Nanobody variants against a bacterial thioredoxin family protein

The target is a thioredoxin family protein from bacteria: MKITILHNKTCNIWRTTKGIIETILKESNLSAEIEEIAVANDAEAQEHHFAGSPQVLIDGQDIDPMARKVTNYHESGCRFYIWKDKLHEGPPKEMLEEAILNKK

The starting binder is this nanobody, numbered sequentially along its chain: QWQLVESGGGLVQAGGSLRLSCTASGFTFSDYNMGWYRQTAGNEREWVAFILTNGITKYADSVKGRFTISRDNAKNTVYLQMNSLKPEDTAVYYCAAHSGNTSNSPRSAAYWGQGTPVTVSS

Predicted structure:
Amino acid sequence: MKITILHNKTCNIWRTTKGIIETILKESNLSAEIEEIAVANDAEAQEHHFAGSPQVLIDGQDIDPMARKVTNYHESGCRFYIWKDKLHEGPPKEMLEEAILNKK
Amino acid sequence: QWQLVESGGGLVQAGGSLRLSCTASGFTFSDYNMGWYRQTAGNEREWVAFILTNGITKYADSVKGRFTISRDNAKNTVYLQMNSLKPEDTAVYYCAAHSGNTSNSPRSAAYWGQGTPVTVSS
């Protein structure tokens, strides 16, 4: 299993996201390759189909199906995640657990 | 051709209230998350509030408890009720429509209005 964390420079929530992922893997006795990609500008955002910071891919697929609707890739800002009728800055632990443990 | 038109801005004394409106045309309004941003001279547009297609809202910390975003899909209109206004709320207010993921970056918006100026005097 490969987990990719894409992030920009201005939104530091990705560090919390990485820590949550590491905790989940340890608690579940799973191993995964963790790749981090810094997106520095709009050209790189376009190249990576960057849906906003932080972005989490499991085997190349964004954990949030809503990312498929993104059409204007850019490096700036903090991405909000919808989970159980609330907006979050970054994916909450339960969302990450569901994505990692179900692998779909 | 898509269009977003803001209205309701003006001059108000501190502690007062204004209600901004933004009416959409040329796209399926109910499919878009809607946001309000504001801009002061020499700065990037600052996110103020979002309302999602399912009615979930989120506010910037600086306006939480004072501003309320709402939408009326039948009228293709999003509103911003601004209460307890402060001089630091003085800005040009912009309506924005977002497709896909929601972000506080102004670059995530697909469509923008022309802006409505709000001045809050002390």
């Amino acid at each position: 299993m490969k987990i990719t964390i894409l992030h920009n420079k201005t939104c530091n929530i990705w560090r919390t996201t990485k820590g949550i992922i590491e905790t989940i893997l340890k608690e579940s006795n799973l191993s995964a390759e963790i790749e981090e990609i810094a997106v520095a500008n709009d050209a790189e955002a376009q190249e990576h189909h960057f849906a906003g910071s932080p972005q989490v891919l499991i085997d190349g697929q964004d954990i949030d199906p809503m990312a498929r609707k993104v059409t204007n890739y850019h490096e700036s800002g903090c991405r909000f995640y919808i989970w159980k009728d609330k907006l979050h800055e970054g994916p909450p632990k339960e969302m990450l657990e569901e994505a990692i443990l179900n692998k779909k | 051709q898509w269009q977003l038109v803001e209205s309701g801005g003006g001059l108000v004394q501190a502690g007062g209230s204004l209600r901004l409106s933004c009416t959409a045309s040329g796209f399926t309004f109910s499919d878009y998350n809607m946001g309000w941003y504001r801009q002061t001279a020499g700065n990037e547009r600052e996110w103020v509030a979002f309302i999602l297609t399912n009615g979930i809202t989120k506010y910037a910390d600086s306006v939480k408890g004072r501003f309320t975003i709402s939408r009326d899909n039948a009228k293709n209109t999003v509103y911003l009720q601004m209460n307890s206004l402060k001089p630091e709320d003085t800005a040009v207010y912009y309506c924005a429509a977002h497709s896909g993921n929601t972000s506080n970056s102004p670059r995530s918006a697909a469509y923008w209005g022309q802006g409505t100026p709000v001045t809050v005097s002390s």

All structures and outcomes here are computed rather than measured, with each effect judged by comparing predicted interfaces.

What happens when the starting binder, the first baseline, receives I56V and S103T together?

Prediction: The pair is expected to reduce affinity. In the baseline, I56 in CDR2 rests against target D85 and L87, while S103 in CDR3 only grazes the target stretch from S76 to F80. The new design cannot be placed confidently on the target, and neither edit can be blamed alone. Both are set aside.

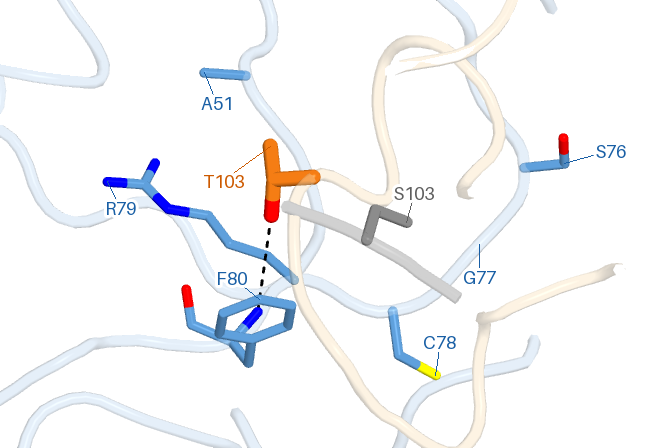
Binder edit S103T beside target A51 and S76 to F80, with the old side chain gray, the new one orange and target residues blue. Here and below, any dashes link polar atoms that lie close in one sampled model; the text goes by what most predictions agree on, which may be fewer bonds.

How does N104H, in CDR3, compare with the baseline?

Prediction: This design is predicted to bind more weakly and is dropped. Binder N104 pairs its backbone with that of target C78, makes a further hydrogen bond to the same backbone and lies against target F80. Histidine yields no reliable pose. Its ring may be unable to reproduce the hydrogen-bonding geometry of the smaller amide.

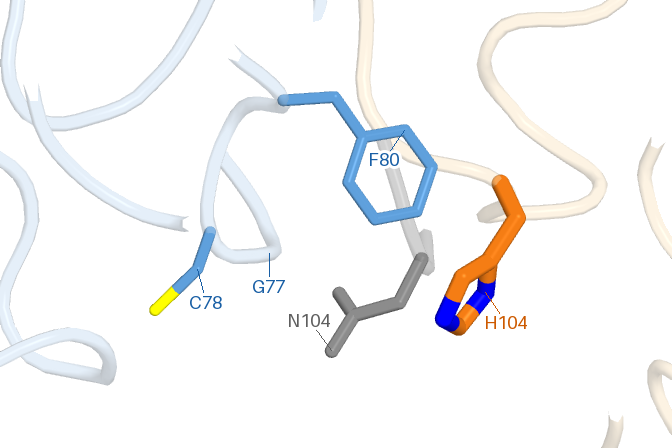
Binder edit N104H with target G77, C78 and F80.

What does T102E do in the same loop?

Prediction: The edit is predicted to be deleterious, so T102 stays. This threonine shares a backbone hydrogen bond with target F80 and packs against it. The glutamate design has no dependable placement, but a charged group is plausibly a poor neighbour for that nonpolar ring.

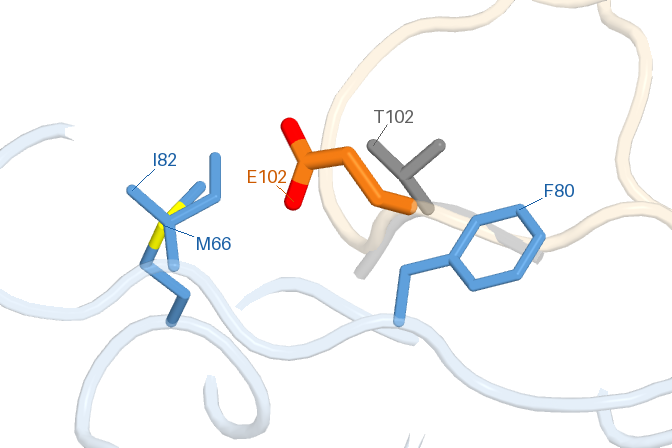
Binder edit T102E with target M66, F80 and I82.

What follows from combining K58G in CDR2 with N104I?

Prediction: Predicted binding is weaker, and neither edit is kept. Glycine removes the side chain that lay against target F80 and L87, while isoleucine has no amide to offer the backbone of target C78. Either loss could matter, and the modelled complex is too uncertain to say more.

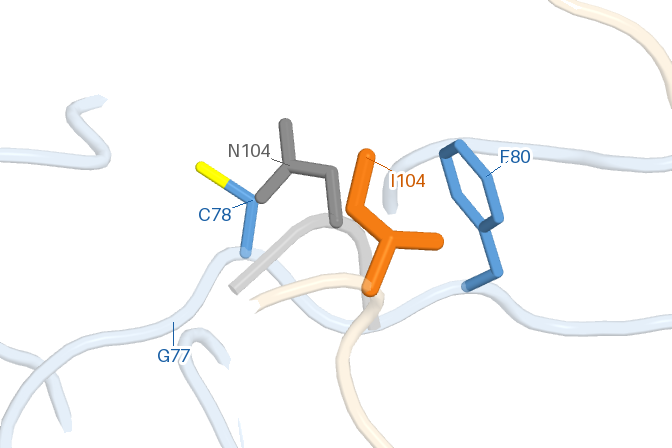
Binder edit N104I with target G77, C78 and F80.

How does the binder respond to A109T, further along CDR3?

Prediction: The edit is expected to reduce affinity and is left out. Binder A109 only brushes target N72, and the threonine design has no trustworthy pose, so the contacts do not explain the result.

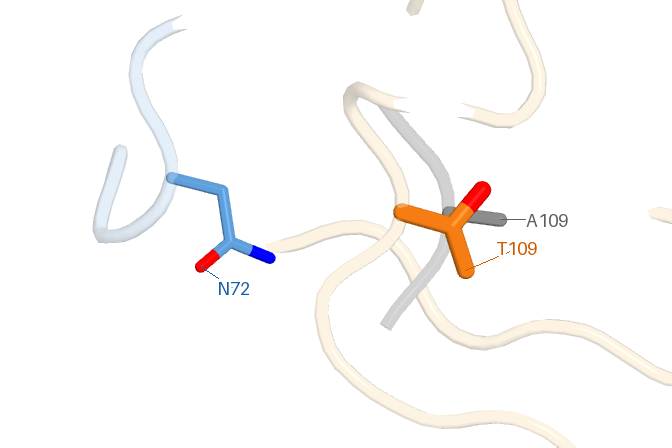
Binder edit A109T with target N72.

What is the effect of T102F?

Prediction: The edit is expected to enhance affinity, and this design becomes the baseline. Like threonine, phenylalanine keeps the backbone hydrogen bond to target F80 and packs against that residue. Since the partner is unchanged, the gain may come from a broad aromatic side chain fitting this nonpolar surface better than a small polar one.

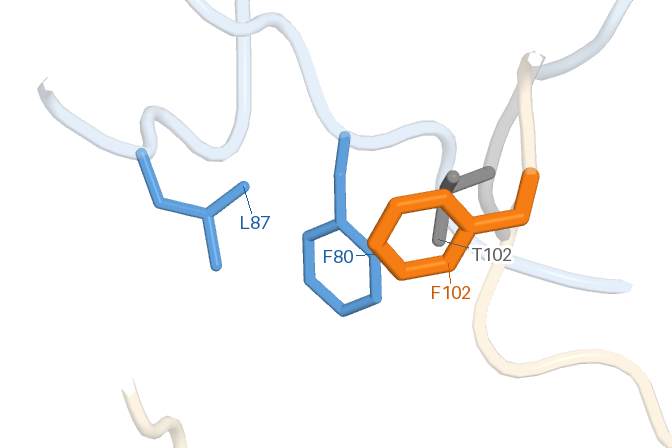
Binder edit T102F with target F80 and L87.

With F102 in the binder, what does S108H do in CDR3?

Prediction: The design is predicted to bind more weakly, so serine is retained. S108 makes only glancing contact with target H74, and no reliable complex emerges with histidine. Such slight contact leaves the cause unclear.

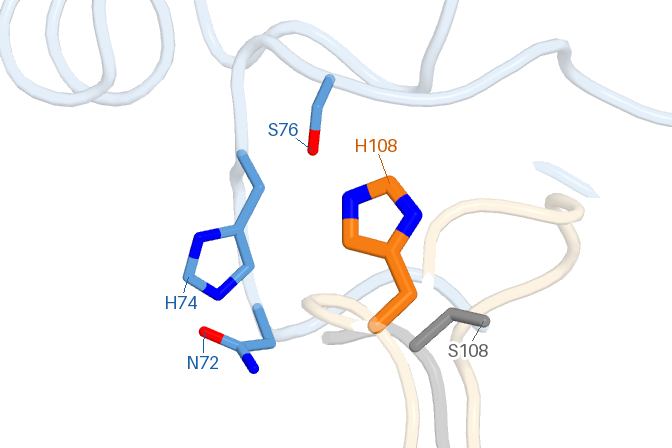
Binder edit S108H with target N72, H74 and S76.

How does the neighbouring edit R107Y fare?

Prediction: It is predicted to be deleterious and is discarded. Binder R107 forms a salt bridge with target D42, hydrogen-bonds through its backbone to target N72 and leans on target H74. The tyrosine design cannot be positioned with confidence. A neutral ring cannot replace the charge pairing with D42, which is a likely reason for the loss.

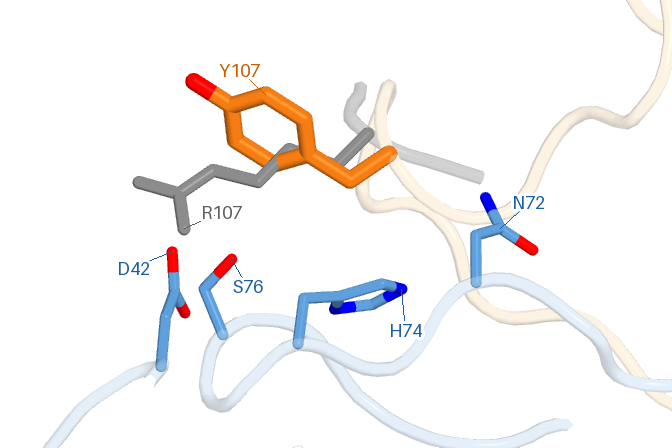
Binder edit R107Y with target D42, N72, H74 and S76.

What does N104V do to this baseline?

Prediction: Predicted binding is far weaker, and N104 remains. The asparagine hydrogen-bonds to the backbone of target C78 and packs against both C78 and F80. Valine gives no credible pose. Its side chain cannot hydrogen-bond, and its branching close to the main chain may also disturb the backbone pairing.

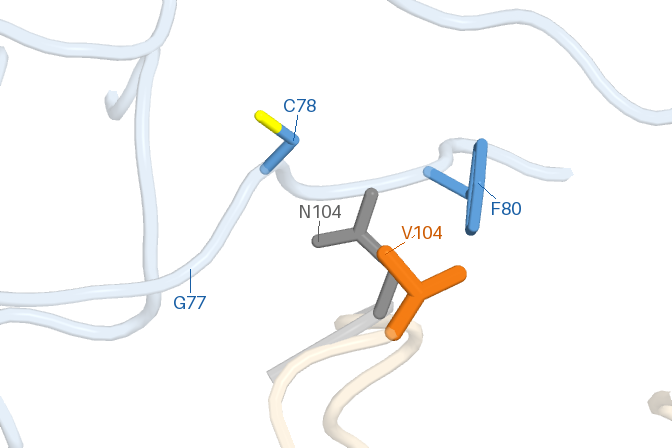
Binder edit N104V with target G77, C78 and F80.

What happens when S103T is made on its own?

Prediction: The design is predicted to bind more tightly and becomes the baseline. Serine only skims target H74 and S76 to F80, whereas threonine hydrogen-bonds to H74 and packs against C78 and R79. The added methyl group probably fills space while helping to orient the hydroxyl. This casts suspicion on I56V in the first design, although that design also lacked binder F102, so the comparison is imperfect.

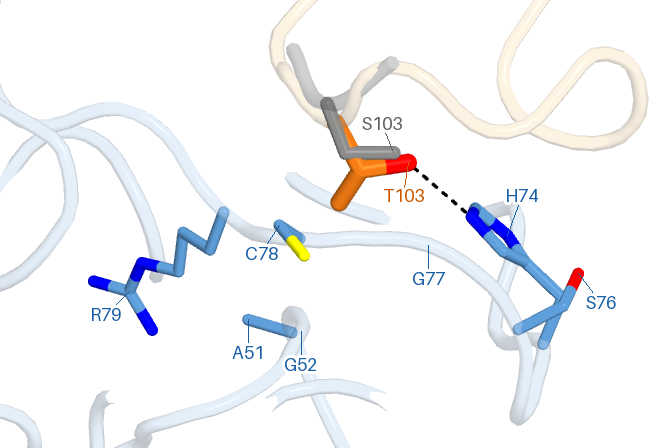
Binder edit S103T with target residues including H74, S76, C78 and R79.

What comes of removing a CDR2 side chain with L52G?

Prediction: The edit is predicted to be neutral, and the baseline keeps L52. Leucine touches target I82, while glycine has no steady partner, and binder F50 also loses its contact with target F80. Elsewhere, binder I56 gains packing against target K86, binder K58 a salt bridge with target E89, and binder A109 a backbone hydrogen bond to target N72. These gains may offset the losses.

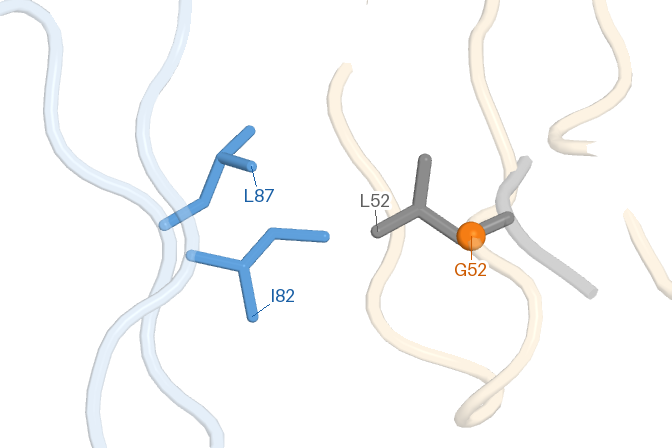
Binder edit L52G with target I82 and L87.

How does F102K compare with the baseline?

Prediction: It is expected to reduce affinity greatly, so F102 stays. Phenylalanine packs against target F80 alongside their shared backbone hydrogen bond, while the lysine design has no dependable pose. Together with T102E, this suggests that the site tolerates neither sign of charge well.

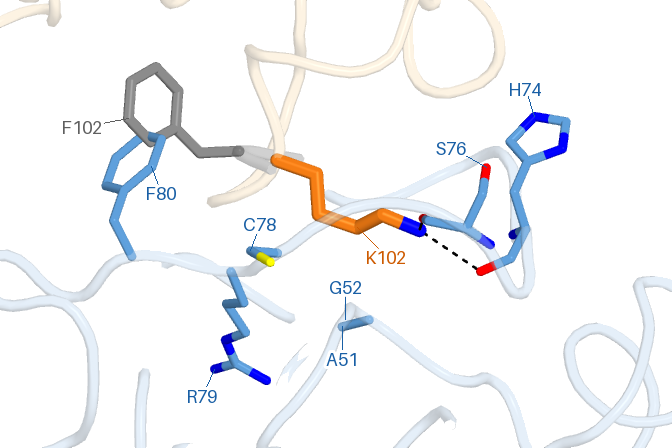
Binder edit F102K with target residues including H74, C78, R79 and F80.

What is the effect of G100D in CDR3?

Prediction: The edit is predicted to be beneficial and joins the baseline. Glycine scarcely reaches target V70, whereas aspartate hydrogen-bonds to target T71. Binder N104 also picks up packing against target C78. A short polar side chain seems to supply a partner for this target loop where glycine had little to offer.

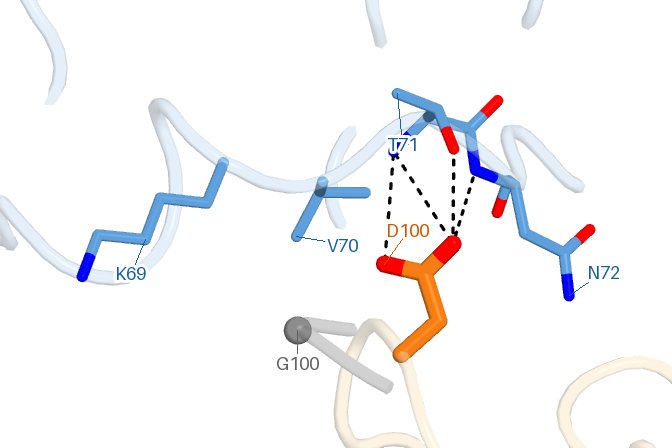
Binder edit G100D with target K69, V70, T71 and N72.

What does T103V, which swaps a hydroxyl for a methyl group, do?

Prediction: The design is predicted to bind far more weakly and is not kept. Binder T103 hydrogen-bonds to target H74 and sits against target C78 and R79. Valine's contacts are uncertain because its design cannot be placed reliably. As the two side chains are nearly the same shape, the hydroxyl is probably what matters.

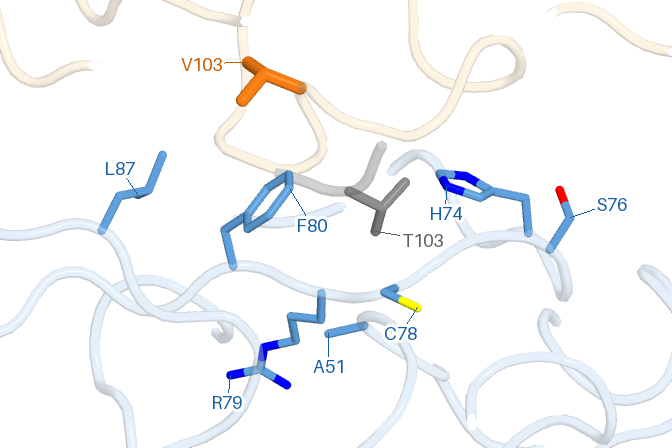
Binder edit T103V, laid onto the earlier design's pose, with target residues including H74, C78 and R79.

How does the binder fare with N104P?

Prediction: The edit is predicted to be strongly deleterious, leaving the baseline unchanged. Asparagine bonds to the backbone of target C78 and packs against C78 and F80, while proline gives no convincing complex. Proline lacks both a backbone NH and a side-chain amide, and it restricts the loop's shape, so it may undermine this pairing in several ways.

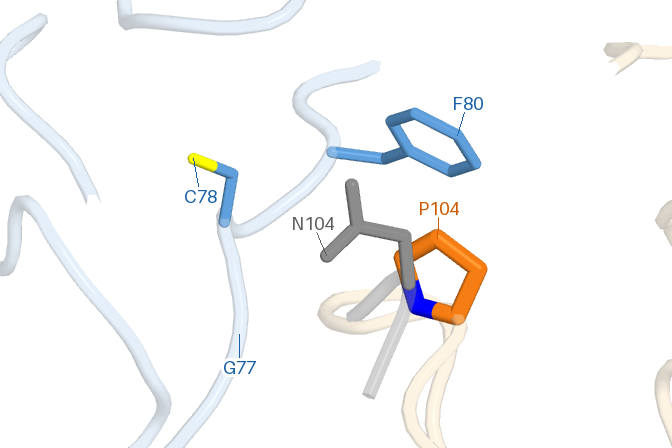
Binder edit N104P with target G77, C78 and F80.

What results from F50R in CDR2 together with F102Y?

Prediction: Predicted binding is stronger, and both edits are kept. Binder R50 packs against target F80, as F50 does. In this baseline, binder F102 holds target F80 through the backbone hydrogen bond, and Y102 preserves that bond while adding packing against target M66. Binder N104 also gains a hydrogen bond to target E89. These added contacts could account for the improvement, but the share due to each edit is unknown.

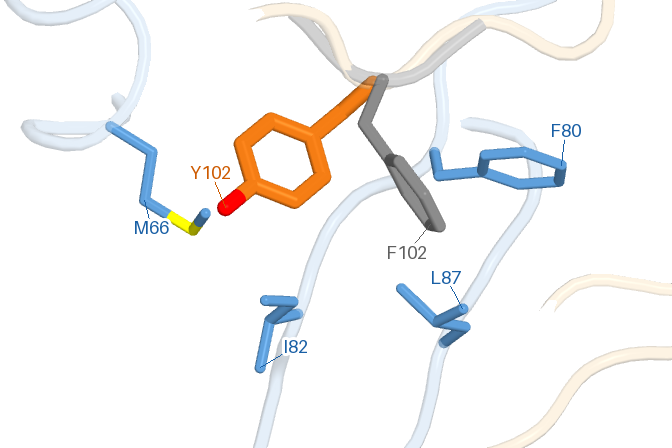
Binder edit F102Y with target M66, F80, I82 and L87.

The best design overall carries F50R, G100D, T102Y and S103T relative to the start, and it is predicted to bind far more tightly than the starting binder: QWQLVESGGGLVQAGGSLRLSCTASGFTFSDYNMGWYRQTAGNEREWVARILTNGITKYADSVKGRFTISRDNAKNTVYLQMNSLKPEDTAVYYCAAHSDNYTNSPRSAAYWGQGTPVTVSS

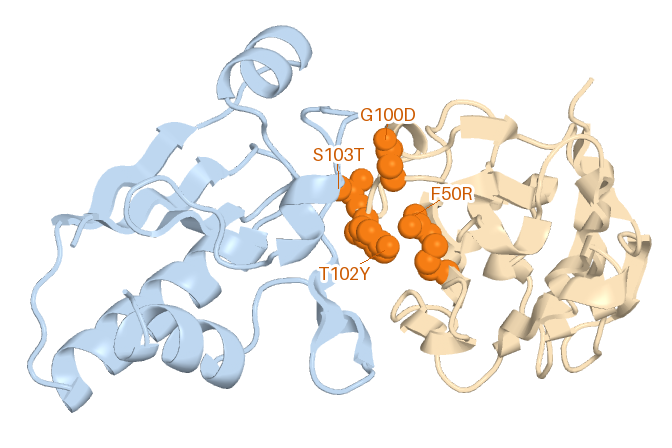
The whole final complex, with the target pale blue, the binder pale orange and the side chains that differ from the start as orange spheres.

The predictions favor a binder whose CDR3 pairs its backbone with target C78 and F80 through positions 104 and 102. Along that loop, they favor aspartate at 100 to reach target T71, an aromatic ring at 102 near target F80 and M66, and threonine at 103 to combine packing with a hydrogen bond to target H74. They also favor keeping asparagine at 104 for the target C78 backbone and arginine at 107 for target D42. In the final model, binder N101 and S105 add hydrogen bonds to target N72 and S76, respectively. Binder W47 and R50 cover target F80, and binder L52, I56 and K58 gather around target L87, although the L52 side chain appears dispensable.

The predictions argue against a charge at binder position 102, loss of the hydroxyl at 103, replacement of N104 and loss of the positive charge at 107. They also disfavor the larger side chains tried at 108 and 109, so a position with little target contact is not necessarily free to change.